Redesigning a minibinder against a SnoaL-like domain

The target was a SnoaL-like domain-containing protein, possibly one domain of a longer chain. Its site combined aromatic and aliphatic side chains from strands and helices with several loops bearing polar and acidic groups.

Target sequence: MPTMPSRATTEVIHQFNKAFVDHDPDLLIGLVGTDCVMEAIQPAPEGERVEGGGACLAFWQALAEDHATQFEPEQIDIAGDRATIRWRYRFGAGETDYVRGVNLMRVADGVIVEALGYSKTPASEAVPLATTIGA

Starting binder, 78 residues: SAIEEFEEKLRENPPGFSQIFVDFVRENGLRFDSIDEVIEYLRENDAPESFVRYVRFELFLFQISSGGFEALLEKARR

A model of the two together, with the target as the first chain:
Amino acid sequence: MPTMPSRATTEVIHQFNKAFVDHDPDLLIGLVGTDCVMEAIQPAPEGERVEGGGACLAFWQALAEDHATQFEPEQIDIAGDRATIRWRYRFGAGETDYVRGVNLMRVADGVIVEALGYSKTPASEAVPLATTIGA
Amino acid sequence: SAIEEFEEKLRENPPGFSQIFVDFVRENGLRFDSIDEVIEYLRENDAPESFVRYVRFELFLFQISSGGFEALLEKARR
């Protein structure tokens, strides 16, 4: 089978981010590989693993459509067919109503084939966070 | 109260949020259609605002994860 020219990793990642920045789920169509896998941030400790391009696409489209939240990319670092997306995601108007995180992405043949999500932990006075572990 | 118990369980095992939240919903016969409804419930029942913000943050992490908040609710219904 002849190989179609593929989109560069940077083009794929910018279009992916733009879908969430602009709340445009149609930008994700054709961007997700048939065998794409993702690992979510929750639940602890591993995060949920989702397998299949259809499932990944549906999840990401639903997230892009959510106008109650706002994706804010901070930095994109590209190394071959891998990318690191550092981001902020706002979920309210409060001064601390955001999550900072990282997506570790892999692109093959112009489509996303792997996405691994990680985040900073919340600040909370009501529930102790990591202050007693490894101290 | 149910909310005090919920808060105490989370304090004892923060990584267990998913199962602790599911148990809280199931054991109290609660039904929620959105994260906002959870937050409203907590506030109406006088949960401390710092705890309310913590729960909102954790539920949002599920919303931006595969399966999302709906998956947590589905587990609670079983």

The binder began with its fourth helix and the following loop against the target's Ile41, Gln42, Tyr89, Phe91, Val99 and Pro122. Every structure and binding effect described here was computed, not measured. Each trial was built on the best design so far, the incumbent, and compared with it. Replacements always refer to the binder.

1. With leucine in place of Arg11, glycine in place of Arg53 and isoleucine in place of Arg56, predicted affinity fell. Arg56 had rested on the target's Phe91 and paired with Asp97, while the other arginines made only glancing contacts. The variant could not be placed reliably, leaving the cause unresolved.

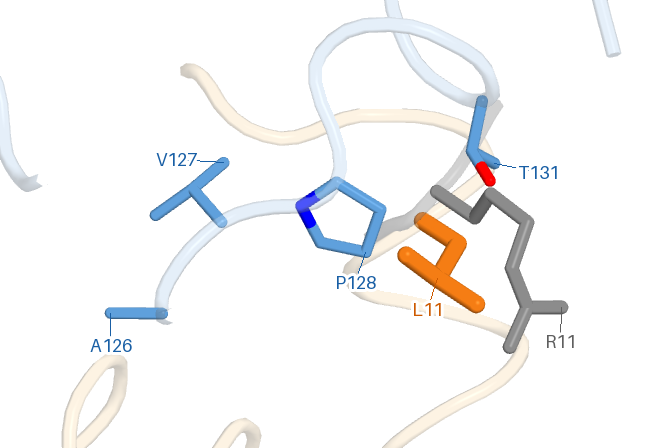
Leucine (orange) in place of Arg11 (gray), with target residues Ala126, Val127 and Pro128 in blue. Dashes in these pictures mark polar contacts in a single prediction; the description keeps to bonds found in a majority of the models.

2. Aspartate in place of Leu10 was expected to reduce affinity. This helix 1 leucine had no lasting target contact, yet the variant's binding position was uncertain. A charge here may have disturbed the binder's own packing.

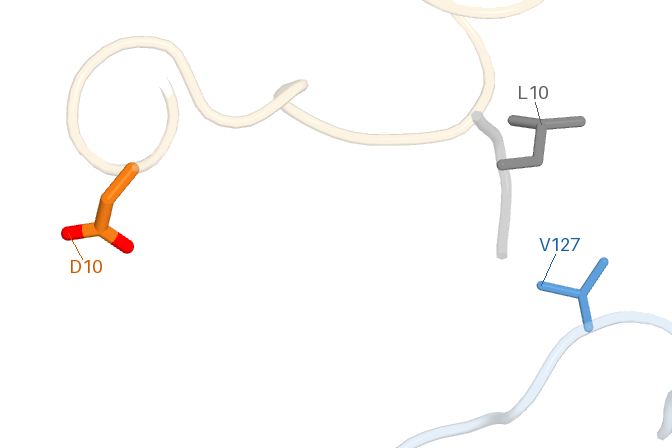
Aspartate in place of Leu10, overlaid on the earlier pose near target Val127.

3. Leucine in place of Phe51, alanine in place of Phe57 and tyrosine in place of Phe62 gave a better predicted binder, and the new incumbent. Among these helix 4 positions, 51 still only grazed the target's Ala126. Ala57 kept target Phe91 and Pro122 but gave up Val99 and Thr121. Tyr62 preserved the packing on target Gln42 and Pro43 and added a hydrogen bond to Gln42. A ring with a polar tip plausibly suited that loop, though no replacement was tested alone.

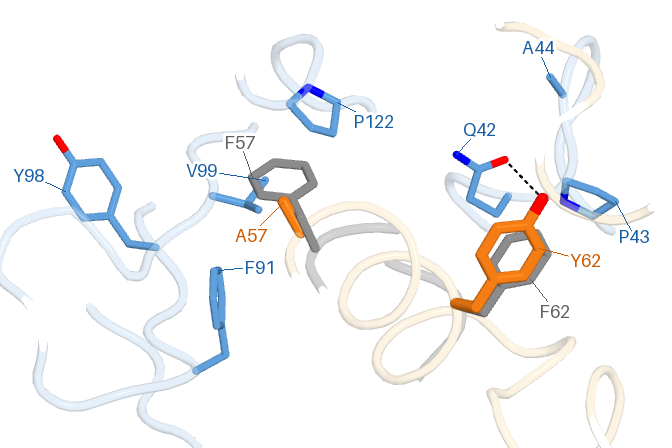
Alanine in place of Phe57 and tyrosine in place of Phe62, with target Gln42, Pro43, Phe91 and Pro122.

4. Histidine in place of Leu61 was predicted to bind more weakly. It retained leucine's contacts with the target's Val99 and Pro122 and added hydrogen bonds to Ser119 and the Lys120 backbone. These perhaps failed to repay the cost of burying a polar ring among nonpolar groups.

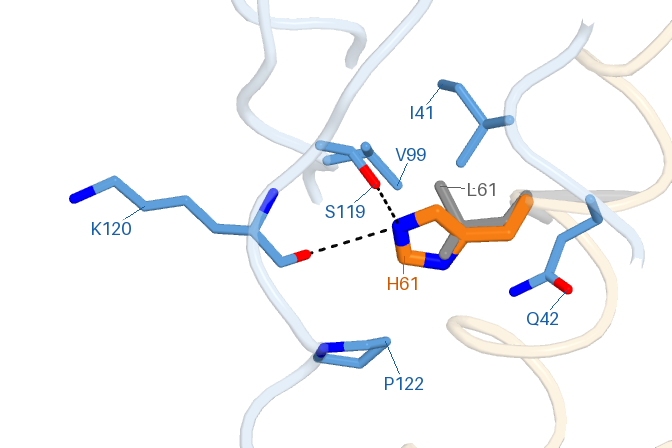
Histidine in place of Leu61, with target Val99, Ser119, Lys120 and Pro122.

5. Lysine in place of Ser50, glycine in place of Arg56 and tryptophan in place of Phe60 were together inferior by the score. Trp60 extended phenylalanine's contacts to the target's Ile41 and Trp87. However, Lys50 lost serine's packing on target Glu125 and Ala126, and Gly56 lost the Asp97 salt bridge and most contact with Phe91. Glycine could also have loosened helix 4, so the larger ring was not necessarily responsible.

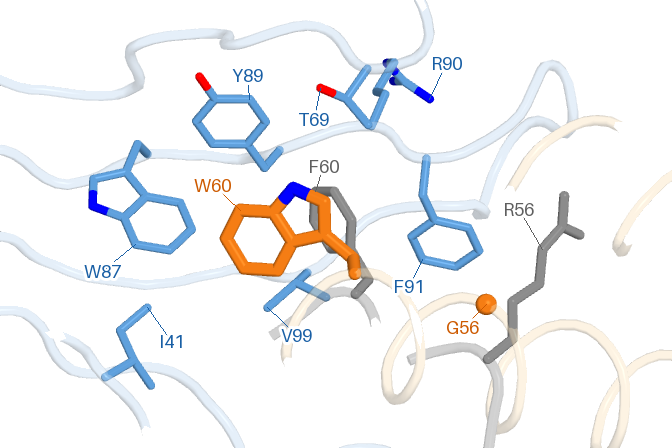
Tryptophan in place of Phe60 and glycine in place of Arg56, with target Ile41, Trp87, Tyr89 and Phe91.

6. Predicted affinity rose sharply with proline in place of Ser50, alanine in place of Gly68 and lysine in place of Ala71, and all were kept. Two helix 5 positions that had lacked steady contact now reached the target: Lys71 formed a salt bridge with Glu48, and Ala68 brushed Gln42 and Pro43. Pro50 retained target Ala126 but not Glu125. The charge pair and stiffer helices were both plausible contributors.

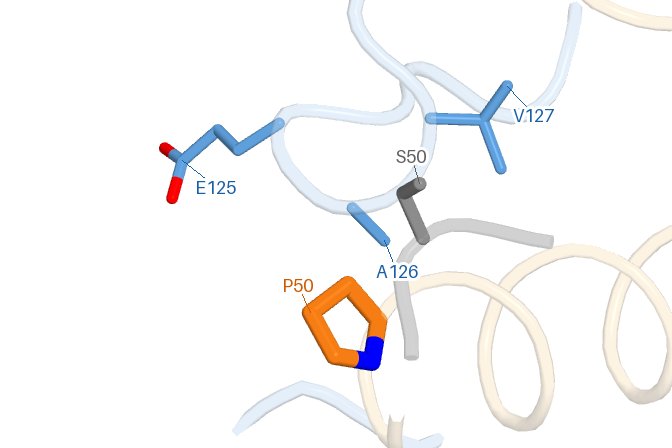
Proline in place of Ser50, with target Glu125, Ala126 and Val127.

7. Arginine in place of Lys9, aspartate in place of Gln19 and glycine in place of Ser66 left predicted affinity about level, and the incumbent stayed. Positions 9 and 19, in helices 1 and 2, remained clear of the target. Loop position 66 traded packing on target Phe59 for several faint contacts.

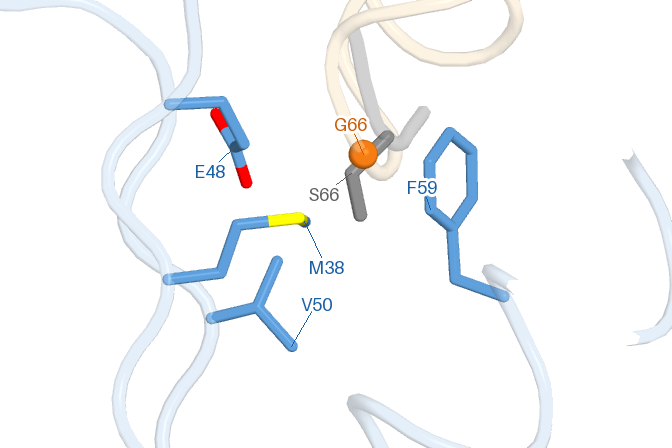
Glycine in place of Ser66, with target Met38, Glu48, Val50 and Phe59.

8. Glycine in place of Ser66, alone this time, was equivalent by the score and was not adopted. Packing on the target's Phe59 again gave way to light touches, suggesting that the serine side chain was dispensable.

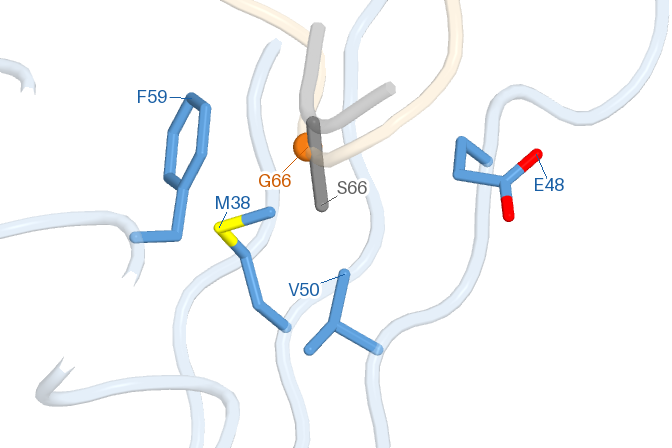
Glycine in place of Ser66, near target Met38, Val50 and Phe59.

9. Aspartate in place of Glu7 was expected to leave affinity essentially unchanged and was set aside. The shorter acid in helix 1 lost only marginal contacts with the target's Ala126 and Val127.

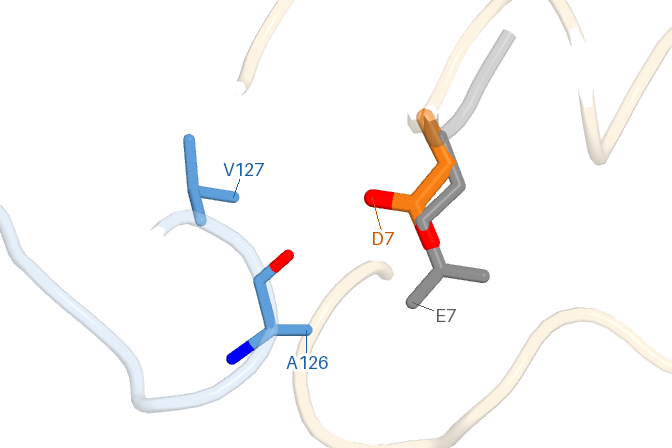
Aspartate in place of Glu7, with target Ala126 and Val127.

10. The variant with histidine in place of Arg56, glutamine in place of Glu58 and glycine in place of Ser66 was predicted to bind more tightly and became the incumbent. His56 still lay against the target's Phe91, without arginine's bond to that backbone or its Asp97 salt bridge. Gln58 stayed on target Pro122, and Gly66 again made faint contacts. Since glycine alone had been neutral, the gain probably involved 56 or 58, perhaps through removing charge beside nonpolar rings.

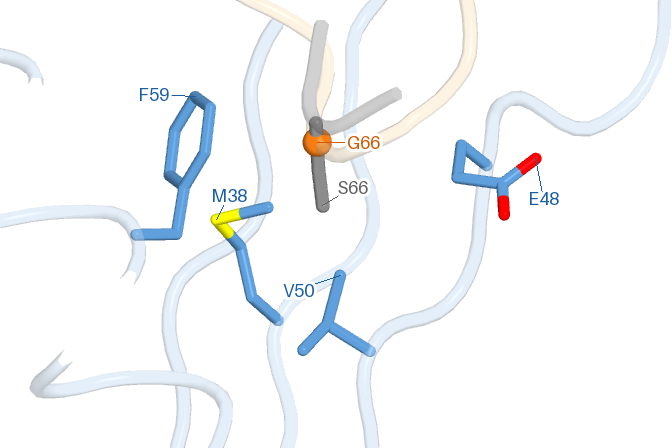
Glycine in place of Ser66, beside target Met38, Glu48, Val50 and Phe59.

11. Glutamate in place of Gln19 made no appreciable difference to predicted affinity, so glutamine remained. Neither side chain engaged the target from helix 2.

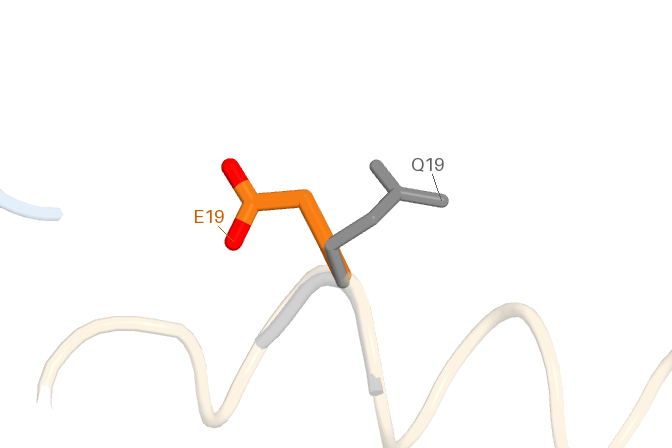
Glutamate in place of Gln19, with no target residue near enough to draw.

12. Histidine in place of Glu7, asparagine in place of Arg53 and serine in place of Tyr62 produced a much poorer predicted binder. His7 gained a hydrogen bond to the target's Ala126 backbone, while Asn53 lost only weak contacts. Ser62 surrendered tyrosine's packing on target Gln42 and Pro43 and its hydrogen bond, the likeliest cause. A hydroxyl on so short a side chain apparently could not stand in for the ring.

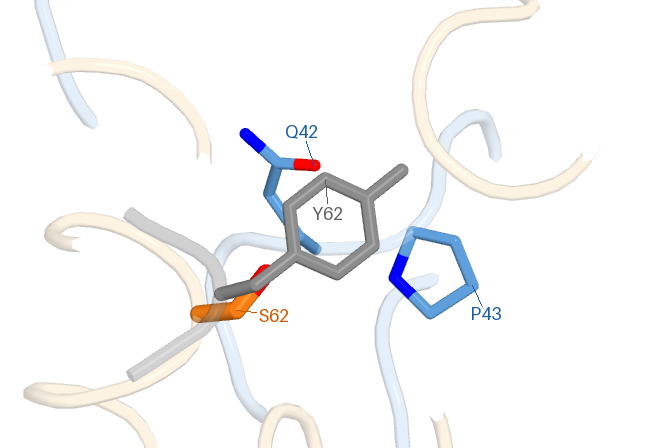
Serine in place of Tyr62, with target Gln42 and Pro43.

13. Alanine in place of Arg53, methionine in place of Leu61 and glutamate in place of Ile64 were expected to reduce affinity greatly. No dependable bound arrangement emerged. Arg53 had been peripheral, but Leu61 had covered the target's Ile41, Val99 and Pro122, and Ile64 its Leu63 and Tyr89. Putting a carboxylate into that hydrophobic patch was the most plausible problem, although it was not isolated.

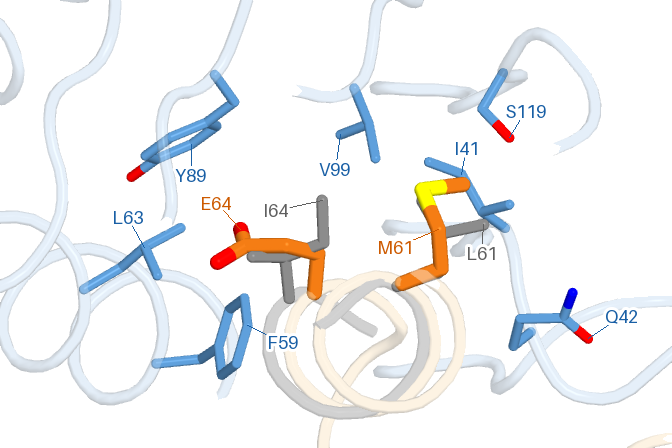
Methionine in place of Leu61 and glutamate in place of Ile64, overlaid on the earlier pose near target Ile41, Leu63, Tyr89 and Val99.

14. Serine in place of Ala68 was comparable by the score and was not retained. Both small side chains skimmed the target's Gln42, Pro43 and Glu48, and the hydroxyl found no hydrogen-bonding partner there.

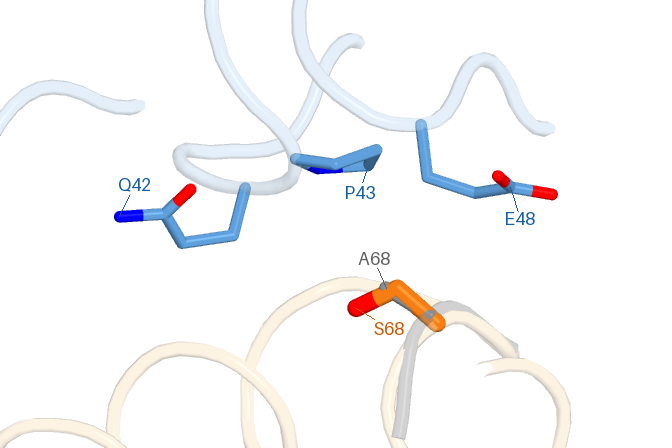
Serine in place of Ala68, with target Gln42, Pro43 and Glu48.

15. With glutamate in place of Arg11, phenylalanine in place of Leu51 and isoleucine in place of Tyr62, predicted affinity fell steeply. Glu11 lost arginine's hydrogen bond to the target's Ala126 backbone, which a carboxylate cannot donate. Ile62 still touched target Gln42 but lost both the hydrogen bond and Pro43. Either loss could have outweighed Phe51's added packing on target Ala126 and Val127.

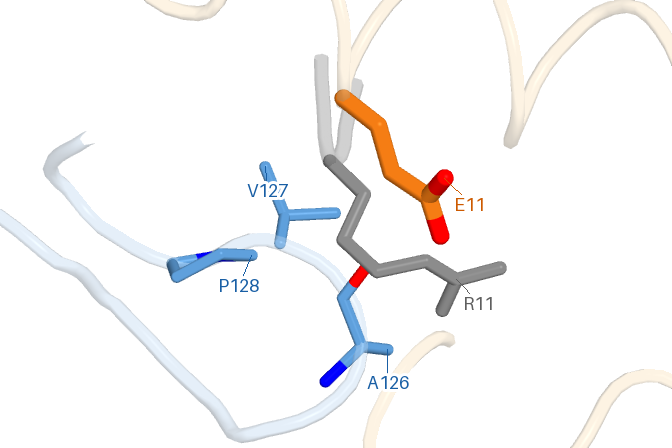
Glutamate in place of Arg11, with target Ala126, Val127 and Pro128.

16. Methionine in place of Ser65 was predicted to bind far more weakly. From the loop after helix 4, serine had hydrogen-bonded to the target backbone at Ile41 and Gln42. Methionine offered only packing on Ala40 and Ile41, while binder Phe60 lost target Val99 and binder Ile64 shifted from Tyr89 to Trp87. This single replacement suggested that the small hydroxyl anchored the surrounding interface.

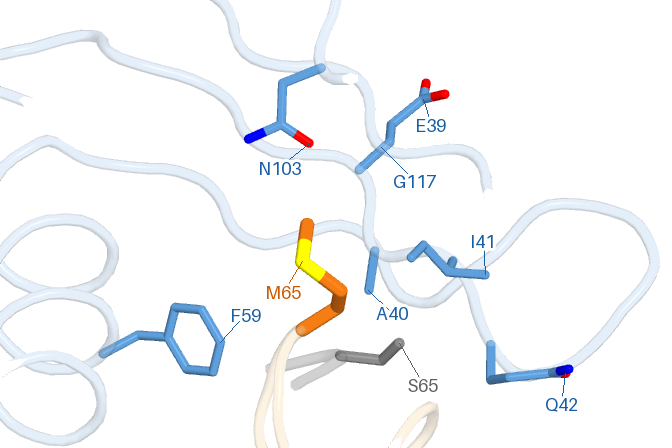
Methionine in place of Ser65, with target Ala40, Ile41 and Gln42.

17. Predicted affinity held roughly steady with valine in place of Gln58, leaving the incumbent unchanged. Both packed on the target's Pro122, so the amide seemed unnecessary.

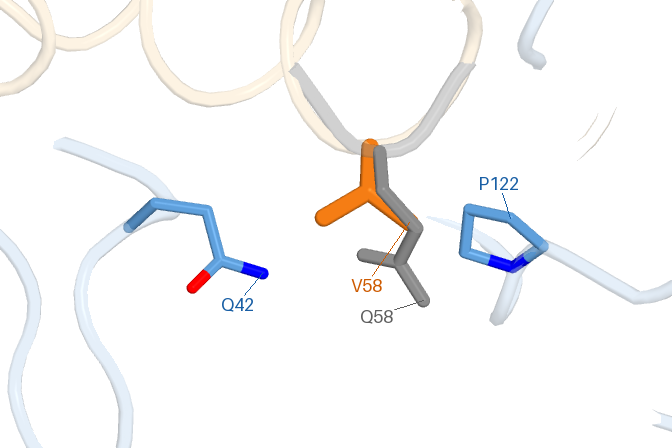
Valine in place of Gln58, with target Gln42 and Pro122.

18. Tyrosine in place of Gln63 was superior by the score and was kept. Late in helix 4, glutamine had scarcely reached the target's Phe59 and Asp66. Tyrosine packed on target Leu63 and hydrogen-bonded to Asp66, while binder Ile64 gained target Trp87 and binder Leu61 lost Ile41. The ring and hydroxyl appeared to match a nonpolar surface bordered by an acid.

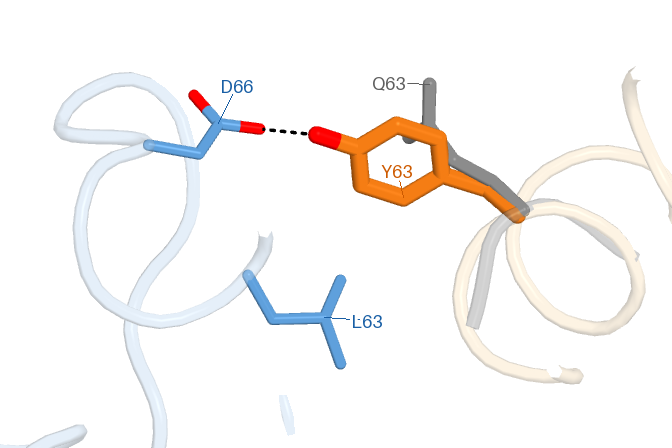
Tyrosine in place of Gln63, with target Leu63 and Asp66.

The best design combined the replacements from trials 3, 6, 10 and 18. It was a far better predicted binder than the start, with a confidently modelled interface.

Final sequence: SAIEEFEEKLRENPPGFSQIFVDFVRENGLRFDSIDEVIEYLRENDAPEPLVRYVHAQLFLYYISGGAFEKLLEKARR

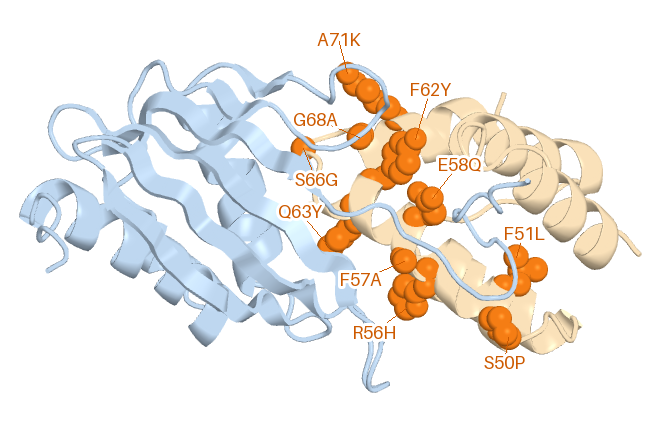
The final complex, with the target pale blue, the binder pale orange and side chains that differ from the start as orange spheres.

The predictions favored a hydrophobic face on binder helix 4: Phe60 against the target's Tyr89, Phe91 and Val99, Leu61 against Val99 and Pro122, and Ile64 against Leu63, Trp87 and Tyr89. Binder Tyr54, His56 and Ala57 completed the cover over target Phe91 and Pro122.

Around that face, they favored well-placed polar groups. The clearest cases were binder Ser65, bonded to the target backbone at Ile41 and Gln42, and binder Tyr63, reaching target Asp66. With support only from combined replacements, they also favored binder Tyr62 on target Gln42 and Pro43, Lys71 opposite target Glu48, Arg11 at the target's Ala126 backbone, and proline at 50.

Binder positions 7, 9, 19, 58, 66 and 68 tolerated the modest changes tried. The predictions argued against a bulky nonpolar side chain at 65, histidine at 61 and an acid at 10, and more tentatively against charge at 64 or removing the ring at 62.